# Editing a minibinder against a Fur family regulator

The target was a Fur family transcriptional regulator from Erysipelotrichaceae.

Target sequence: MRKSSKQRDMIMNYMYGACEHVSAEQIFKDLNASGQKISLATVYRNLNILVEMNEIKKIAHSNEGYRYDITCRPHYHLHCIKCDRIVDLEIPYDEELQKMLIAKSGLAISSHSVMAEGVCEKCAGKKK

Starting binder: GDKAVDAFLKEAEEFDPKELKGALELYEENHPKLFKKAKGASSKTRLKIALVGMFLEQEGEDPLKEGKSAWKKMSEKNKKRLIKIAEEADAQ

Folding the sequences together gives this model.
Amino acid sequence: MRKSSKQRDMIMNYMYGACEHVSAEQIFKDLNASGQKISLATVYRNLNILVEMNEIKKIAHSNEGYRYDITCRPHYHLHCIKCDRIVDLEIPYDEELQKMLIAKSGLAISSHSVMAEGVCEKCAGKKK
Amino acid sequence: GDKAVDAFLKEAEEFDPKELKGALELYEENHPKLFKKAKGASSKTRLKIALVGMFLEQEGEDPLKEGKSAWKKMSEKNKKRLIKIAEEADAQ
Repeated sequence: MRKSSKQRDMIMNYMYGACEHVSAEQIFKDLNASGQKISLATVYRNLNILVEMNEIKKIAHSNEGYRYDITCRPHYHLHCIKCDRIVDLEIPYDEELQKMLIAKSGLAISSHSVMAEGVCEKCAGKKK
Repeated sequence: GDKAVDAFLKEAEEFDPKELKGALELYEENHPKLFKKAKGASSKTRLKIALVGMFLEQEGEDPLKEGKSAWKKMSEKNKKRLIKIAEEADAQ
């Protein structure tokens, strides 16, 4: 029976909720502890596929192999009510908020973003 | 025990050999200490090490400590199965 897309979804849902870069072994342990039946070989197979699909990235961890994390996190933005521009906020992606959204909704939420309303640095800080 | 090895190998035999090769190669990349003394070894030998390593990690054991002992304790039937799996993956 073909189960690879279901197992791949299982890994991605785990990754959406992870607060840190995780190893293949940690994914294996946590999924099996949650009652999922998945082998380590299957985890590695699907990690290869997900990396090739650019859904996750491999992150070198010194000489201790790789860790994995979601490839892209959206940037947070500000819409300036003065000049109508949308500028990047230099605020780290809030992993705890992402985790809470998944936990509270029970949905496979892949990411979130924030669009704040306010006054940009140009419009606010240009006073001399 | 050897029953756990048998179950592991049954699953490995059902893998697409090309996908299994990729998984075993990624395992090697993730465990440089395990492969430190195998740097000059053949690709087939490295795939065998990866298979034993994955098995031991599934059982909650340390491949660095237990790899030699696990291989020695493995039945000849299961050693031949493991070698065949590694050979089929290597041929990809």

Every structure and binding effect described here was predicted by computation, not measured.

Step 1. We begin with N30→I in the binder, and the predicted outcome for binding was a large decline. N30, in helix 2, had rested against the target's Y44 and Y66 and hydrogen-bonded to Y68 and the Y66 backbone. An isoleucine side chain cannot make such bonds, which may be why the complex could no longer be modelled reliably. The starting design remained the parent sequence.

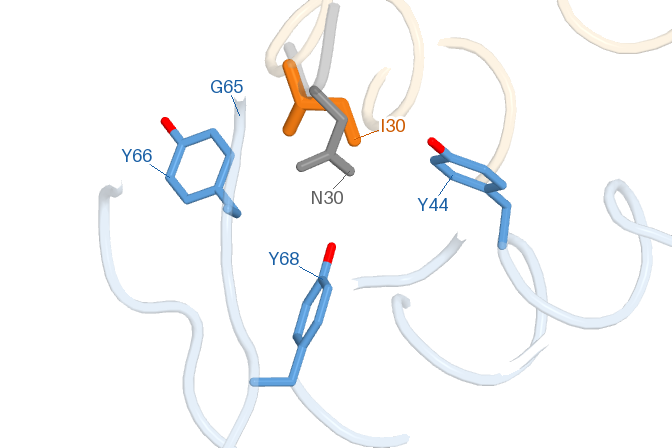
N30→I near target Y44, Y66 and Y68, with the old side chain gray, the new one orange and target residues blue. Each close-up shows one of several predicted models, with close polar atoms joined by dashes; only those that persist from model to model count as bonds in the text.

Step 2. Next door, E29→R seemed in the prediction to hurt badly. The binder's glutamate had formed a salt bridge with target K58 while leaning on Y66. Arginine brought a positive charge to a spot facing lysine, so attraction probably became repulsion. No dependable placement of the binder emerged, and the edit was dropped.

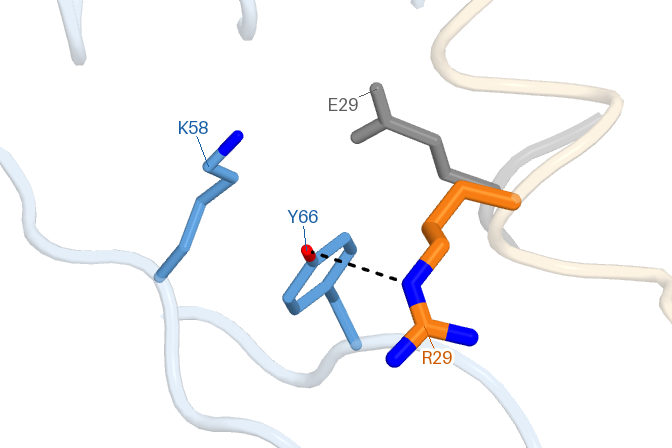
E29→R beside target K58 and Y66.

Step 3. For L26→V, the computed verdict was destabilizing for binding. This helix 2 leucine had touched both Y44 and N48 of the target, and valine reached only Y44. Valine also branches close to the backbone, which helices tolerate poorly, so the lost contact need not have been the cause. Leucine stayed.

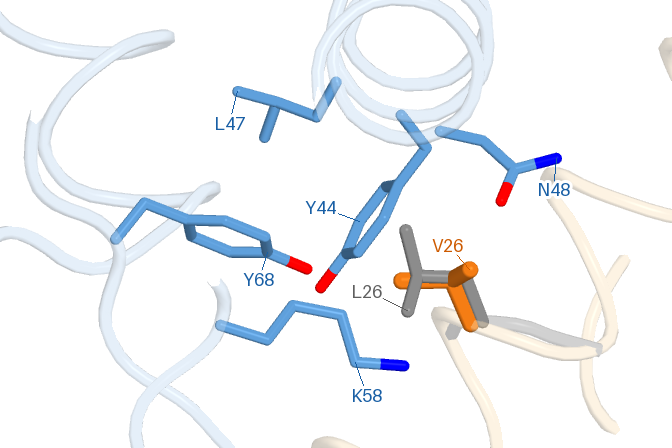
L26→V with target Y44, N48 and their neighbors.

Step 4. F15→M/L26→F was predicted to weaken binding to the target. F15, in a binder loop, had lain against target A41, T42 and R45, and L26 against Y44 and N48. The variant's position was too uncertain to read new contacts from. A rigid ring at 26 may have crowded the site, but two edits came together, and neither was kept.

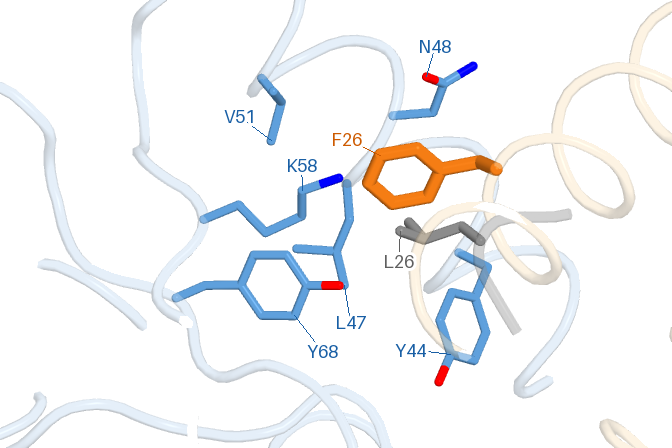
L26→F among target residues including Y44, N48 and K58.

Step 5. With G22→A/E29→L, the binder was expected to bind the target less readily. Its G22, in helix 2, had made a backbone hydrogen bond to target N48, and E29 had paired with K58. Alanine might have obstructed that close approach, and leucine had no charge to offer the lysine. With no trustworthy model of the complex, the causes stayed unresolved and the parent sequence stood.

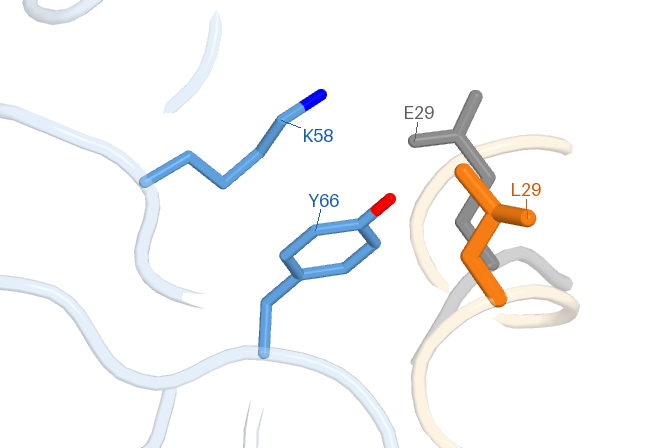
E29→L next to target K58 and Y66.

Step 6. F15→M/A23→V was classed as affinity-enhancing in the prediction. The binder's M15 kept contact with target A41 and R45 but not T42, while V23, in helix 2, met Y44 and R45 as alanine had. Binder L26 also lost touch with N48. Valine may have filled its space more snugly, or flexible methionine may have settled better, but neither edit was tested alone. This variant became the parent sequence.

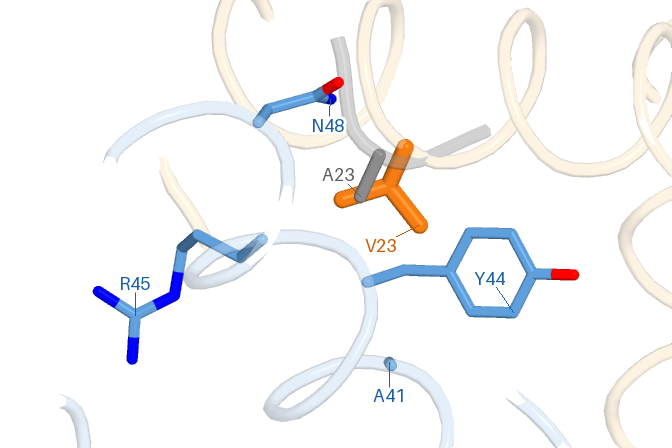
A23→V facing target A41, Y44, R45 and N48.

Step 7. Then came D2→E, and the predicted outcome was essentially no change. Near the start of the binder's helix 1, neither residue made lasting contact with the target. That is what you would expect from keeping the same charge away from the interface. The parent sequence kept D2.

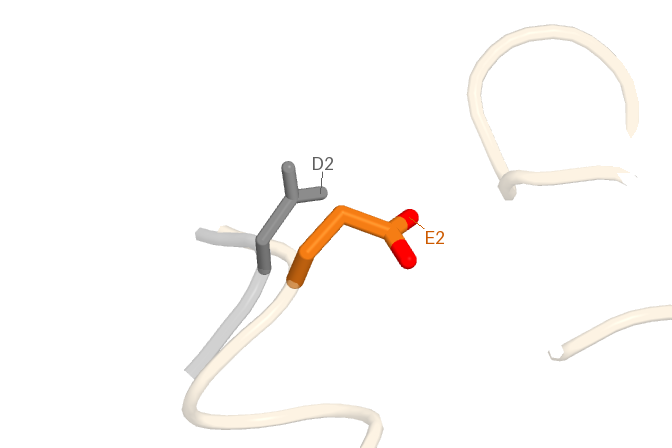
D2→E, with no target residue close enough to be drawn.

Step 8. The E11→Y/Y27→F edits seemed to hurt modelled binding severely. Binder E11, in helix 1, had hydrogen-bonded to target S39 and T42, and Y27, in helix 2, had sat against Y44. One edit traded a carboxylate well suited to those small hydroxyl side chains for a bulky ring, and the other removed a hydroxyl. Either could have contributed. The binder could not be placed with any certainty, and both were discarded.

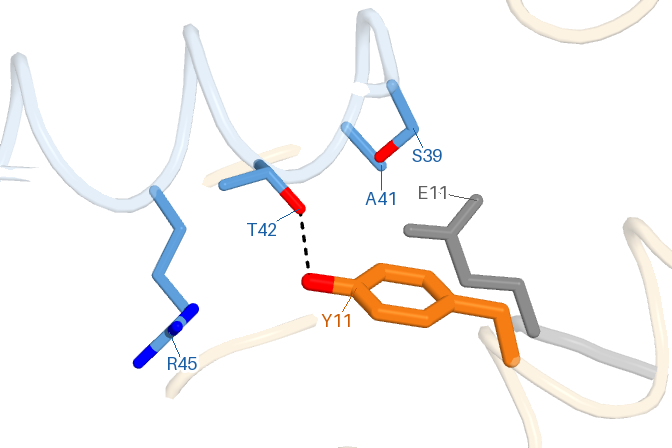
E11→Y near target S39, A41, T42 and R45.

Step 9. For E29→I, the predicted verdict was destabilizing for binding. Isoleucine still touched target Y66, but the salt bridge to K58 disappeared, as did the bond from the binder's G22 backbone to target N48. Taken with the earlier arginine, this suggested that the position needed its negative charge as well as contact with the ring. Glutamate stayed.

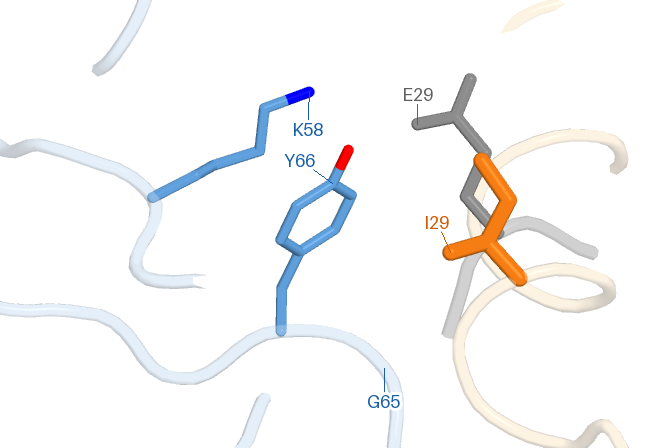
E29→I beside target K58, G65 and Y66.

Step 10. M15→E/Q58→E was computed to weaken binding greatly. Binder E15 gave up methionine's nonpolar contacts with target A41 and R45 for a salt bridge to R45. In helix 4, E58 kept glutamine's contacts with target F28, S39 and the L40 backbone, and lay against L40 too. Elsewhere, binder V23 reached A41, but E11 lost its bonds to S39 and T42, and E19 no longer rested on R45. Perhaps the added charges were costly to bury or unsettled nearby acidic residues. A new salt bridge was evidently no guarantee, and the pair was set aside.

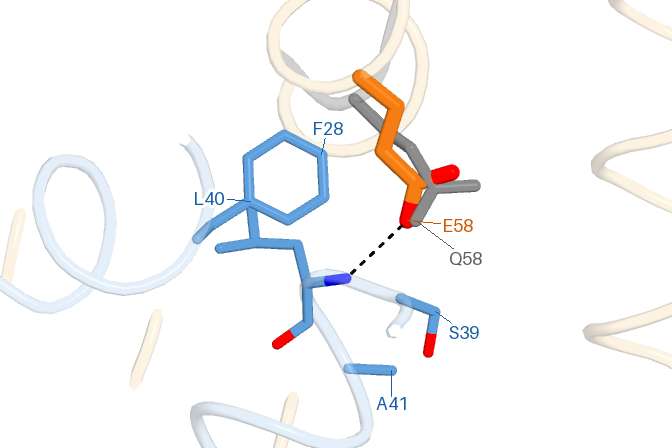
Q58→E against target F28, S39, L40 and A41.

Step 11. Carrying L26→M/P32→F, the binder was predicted to bind far less readily. In the parent sequence, L26 touched target Y44 and Y66, and P32, in helix 3, touched N63 and E64. Losing proline's rigidity may have disturbed the turn into that helix, though methionine could also have been responsible. The modelled complex was too doubtful to say, and neither edit went forward.

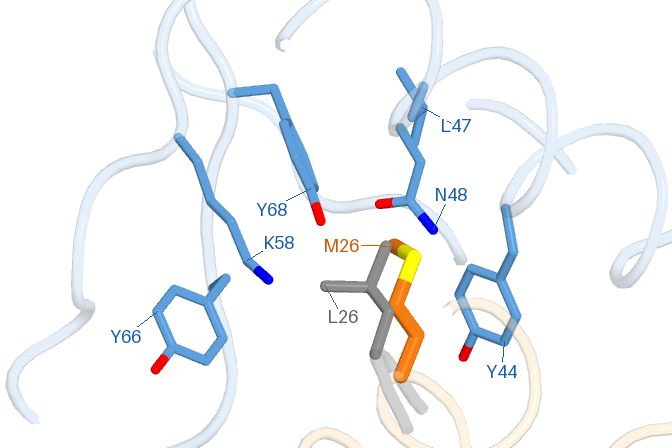
L26→M among target residues including Y44, K58 and Y66.

Step 12. Y27→V/E29→Y was classed as strongly affinity-reducing in the computation. Binder Y27 had offered a broad ring to target Y44, and E29 a charge to K58. Valine had much less surface and tyrosine lacked the charge, so both interactions probably suffered. No credible arrangement was found, and the parent sequence was unchanged.

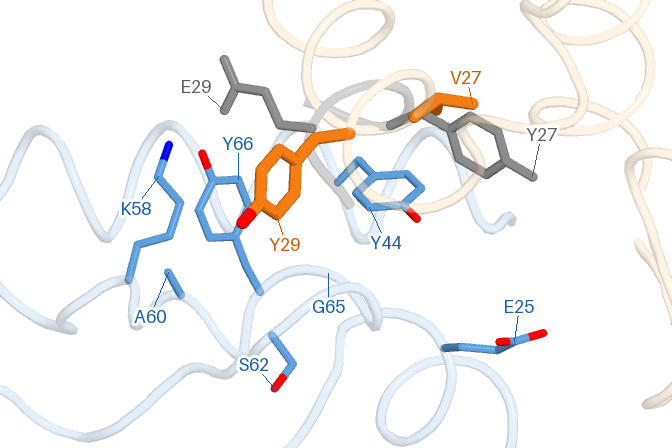
Y27→V/E29→Y near target residues including Y44, K58 and Y66.

Step 13. With E57→P, the predicted outcome for binding was a decline. Binder E57 had touched target E25 despite their like charges, so removing it might have looked attractive. But proline made no lasting target contact, and neighboring Q58 lost its hold on target S39 and the L40 backbone. Proline probably distorted helix 4, which left the cost of the repulsion an open question. E57 was retained.

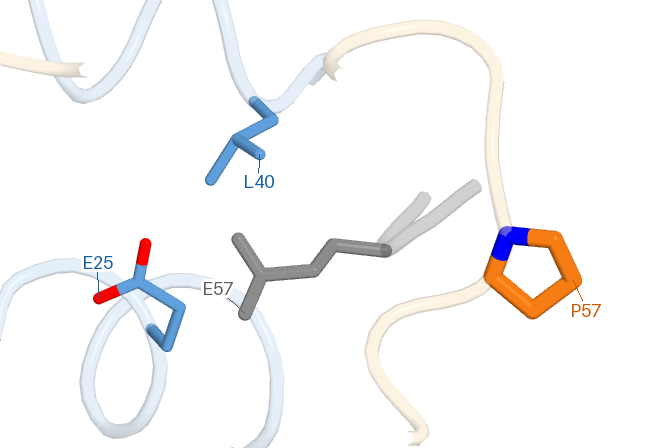
E57→P near target E25 and L40.

Step 14. The Y27→N/N30→F edits seemed to do great harm to predicted binding. In the parent sequence, Y27 lay against target Y44, and N30 hydrogen-bonded to Y44, Y68 and the Y66 backbone. The variant had no reliable bound position and was dropped. Its nonpolar residue at 30 echoed step 1, though losing the ring at 27 may also have mattered.

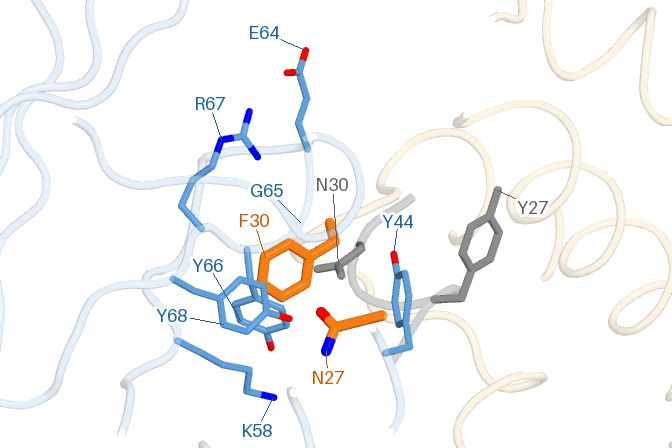
Y27→N/N30→F laid onto the earlier design's pose, near target residues including Y44, Y66 and Y68.

Step 15. For V23→L/P32→S, the computed verdict was strongly destabilizing for binding. Binder L23 still met target Y44 and R45, but S32 only grazed N63 and E64. The binder's M15 lost R45, its G22 lost N48, and its E29 lost the bridge to K58. Gains were an E19 salt bridge to target R45 and an N30 contact with G65. Either the larger leucine or the missing proline may have shifted helix 2, and neither edit was kept.

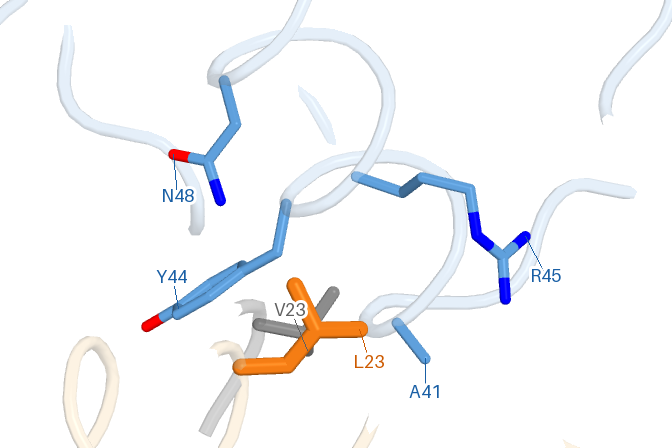
V23→L facing target A41, Y44, R45 and N48.

Step 16. N30→D was predicted to leave binding about unchanged. Aspartate kept the hydrogen bonds to target Y44 and the Y66 backbone and nestled against both residues, but lost the bond to Y68 and brought a like charge near target E25. Binder E19 gained a salt bridge to R45. Unlike isoleucine and phenylalanine, aspartate preserved a small polar shape, which probably explained the tolerance. The parent sequence kept asparagine.

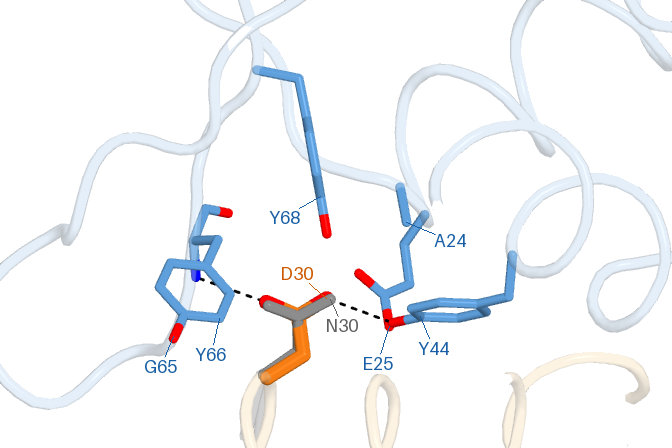
N30→D among target residues including E25, Y44, Y66 and Y68.

Step 17. With E11→L, the binder was expected to bind less readily. The hydrogen bonds to target S39 and T42 gave way to a faint touch on S39, although binder V23 picked up A41. This single edit suggested that those hydroxyls favored a partner like glutamate, consistent with step 8. E11 stayed.

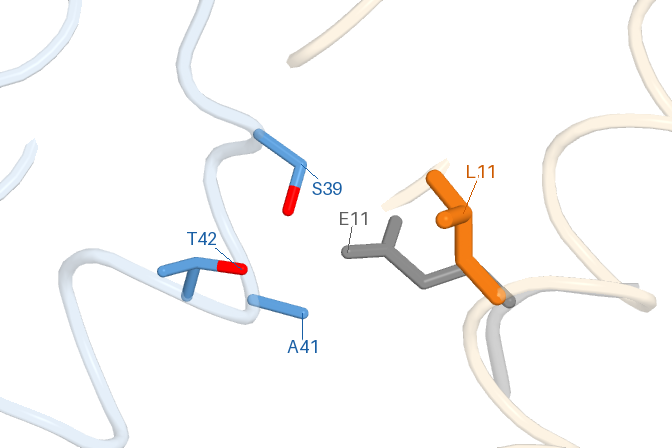
E11→L near target S39, A41 and T42.

Step 18. L26→A was classed as affinity-enhancing in the prediction. Alanine kept contact with target Y44 and gave up Y66, while binder E19 gained the salt bridge to R45. That bridge had also appeared in steps 15 and 16, so the contacts alone did not explain the result. Nor did size, since valine had fared worse in the starting design. Alanine may have relieved crowding while suiting the helix better than valine. The edit was carried forward.

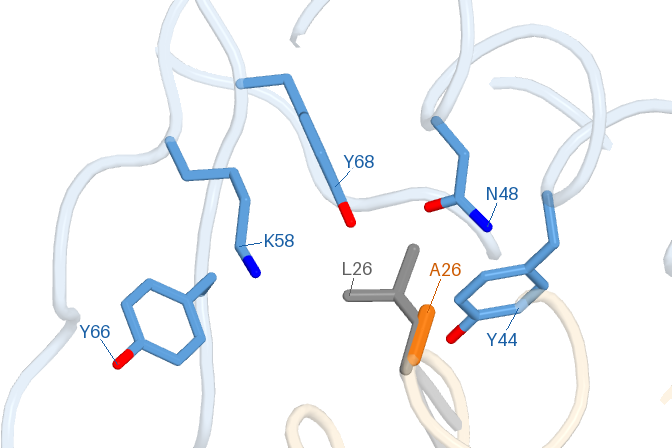
L26→A among target residues including Y44, K58 and Y66.

The best design was therefore F15→M/A23→V/L26→A. It had a confidently modelled interface and was predicted to bind far better than the starting design.

Final binder: GDKAVDAFLKEAEEMDPKELKGVLEAYEENHPKLFKKAKGASSKTRLKIALVGMFLEQEGEDPLKEGKSAWKKMSEKNKKRLIKIAEEADAQ

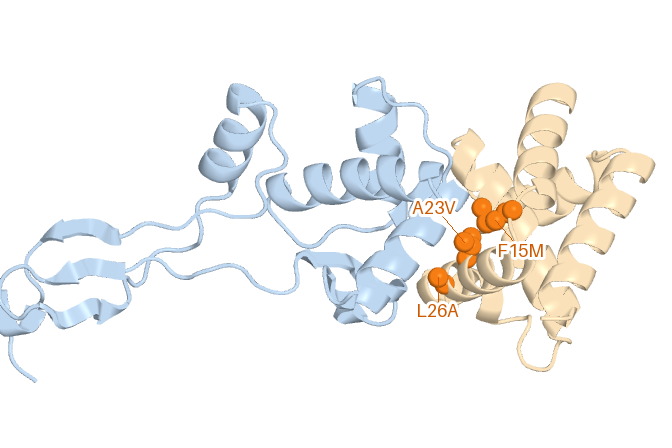
The whole final complex, with the target pale blue, the binder pale orange and side chains that differ from the start as orange spheres.

So what did this target want? The predictions favored a binder helix laid across target Y44 and R45, with alanine at 26 and, in the best combination, valine at 23 and methionine in the loop at 15. Around that nonpolar center, they favored glutamate at binder position 11 for target S39 and T42, glutamate at 29 for K58, and asparagine or aspartate at 30 for Y44 and the Y66 backbone.

Binder G22, Y27, P32 and Q58 were changed only in pairs, so the case for keeping them was less direct. E19 against target R45, H31 against E25, and M54 against L40, A41 and Y44 also carried the interface but were never varied. The predictions argued against nonpolar residues at binder positions 11, 29 and 30, a positive charge at 29, proline at 57, and adding acids at 15 and 58 together.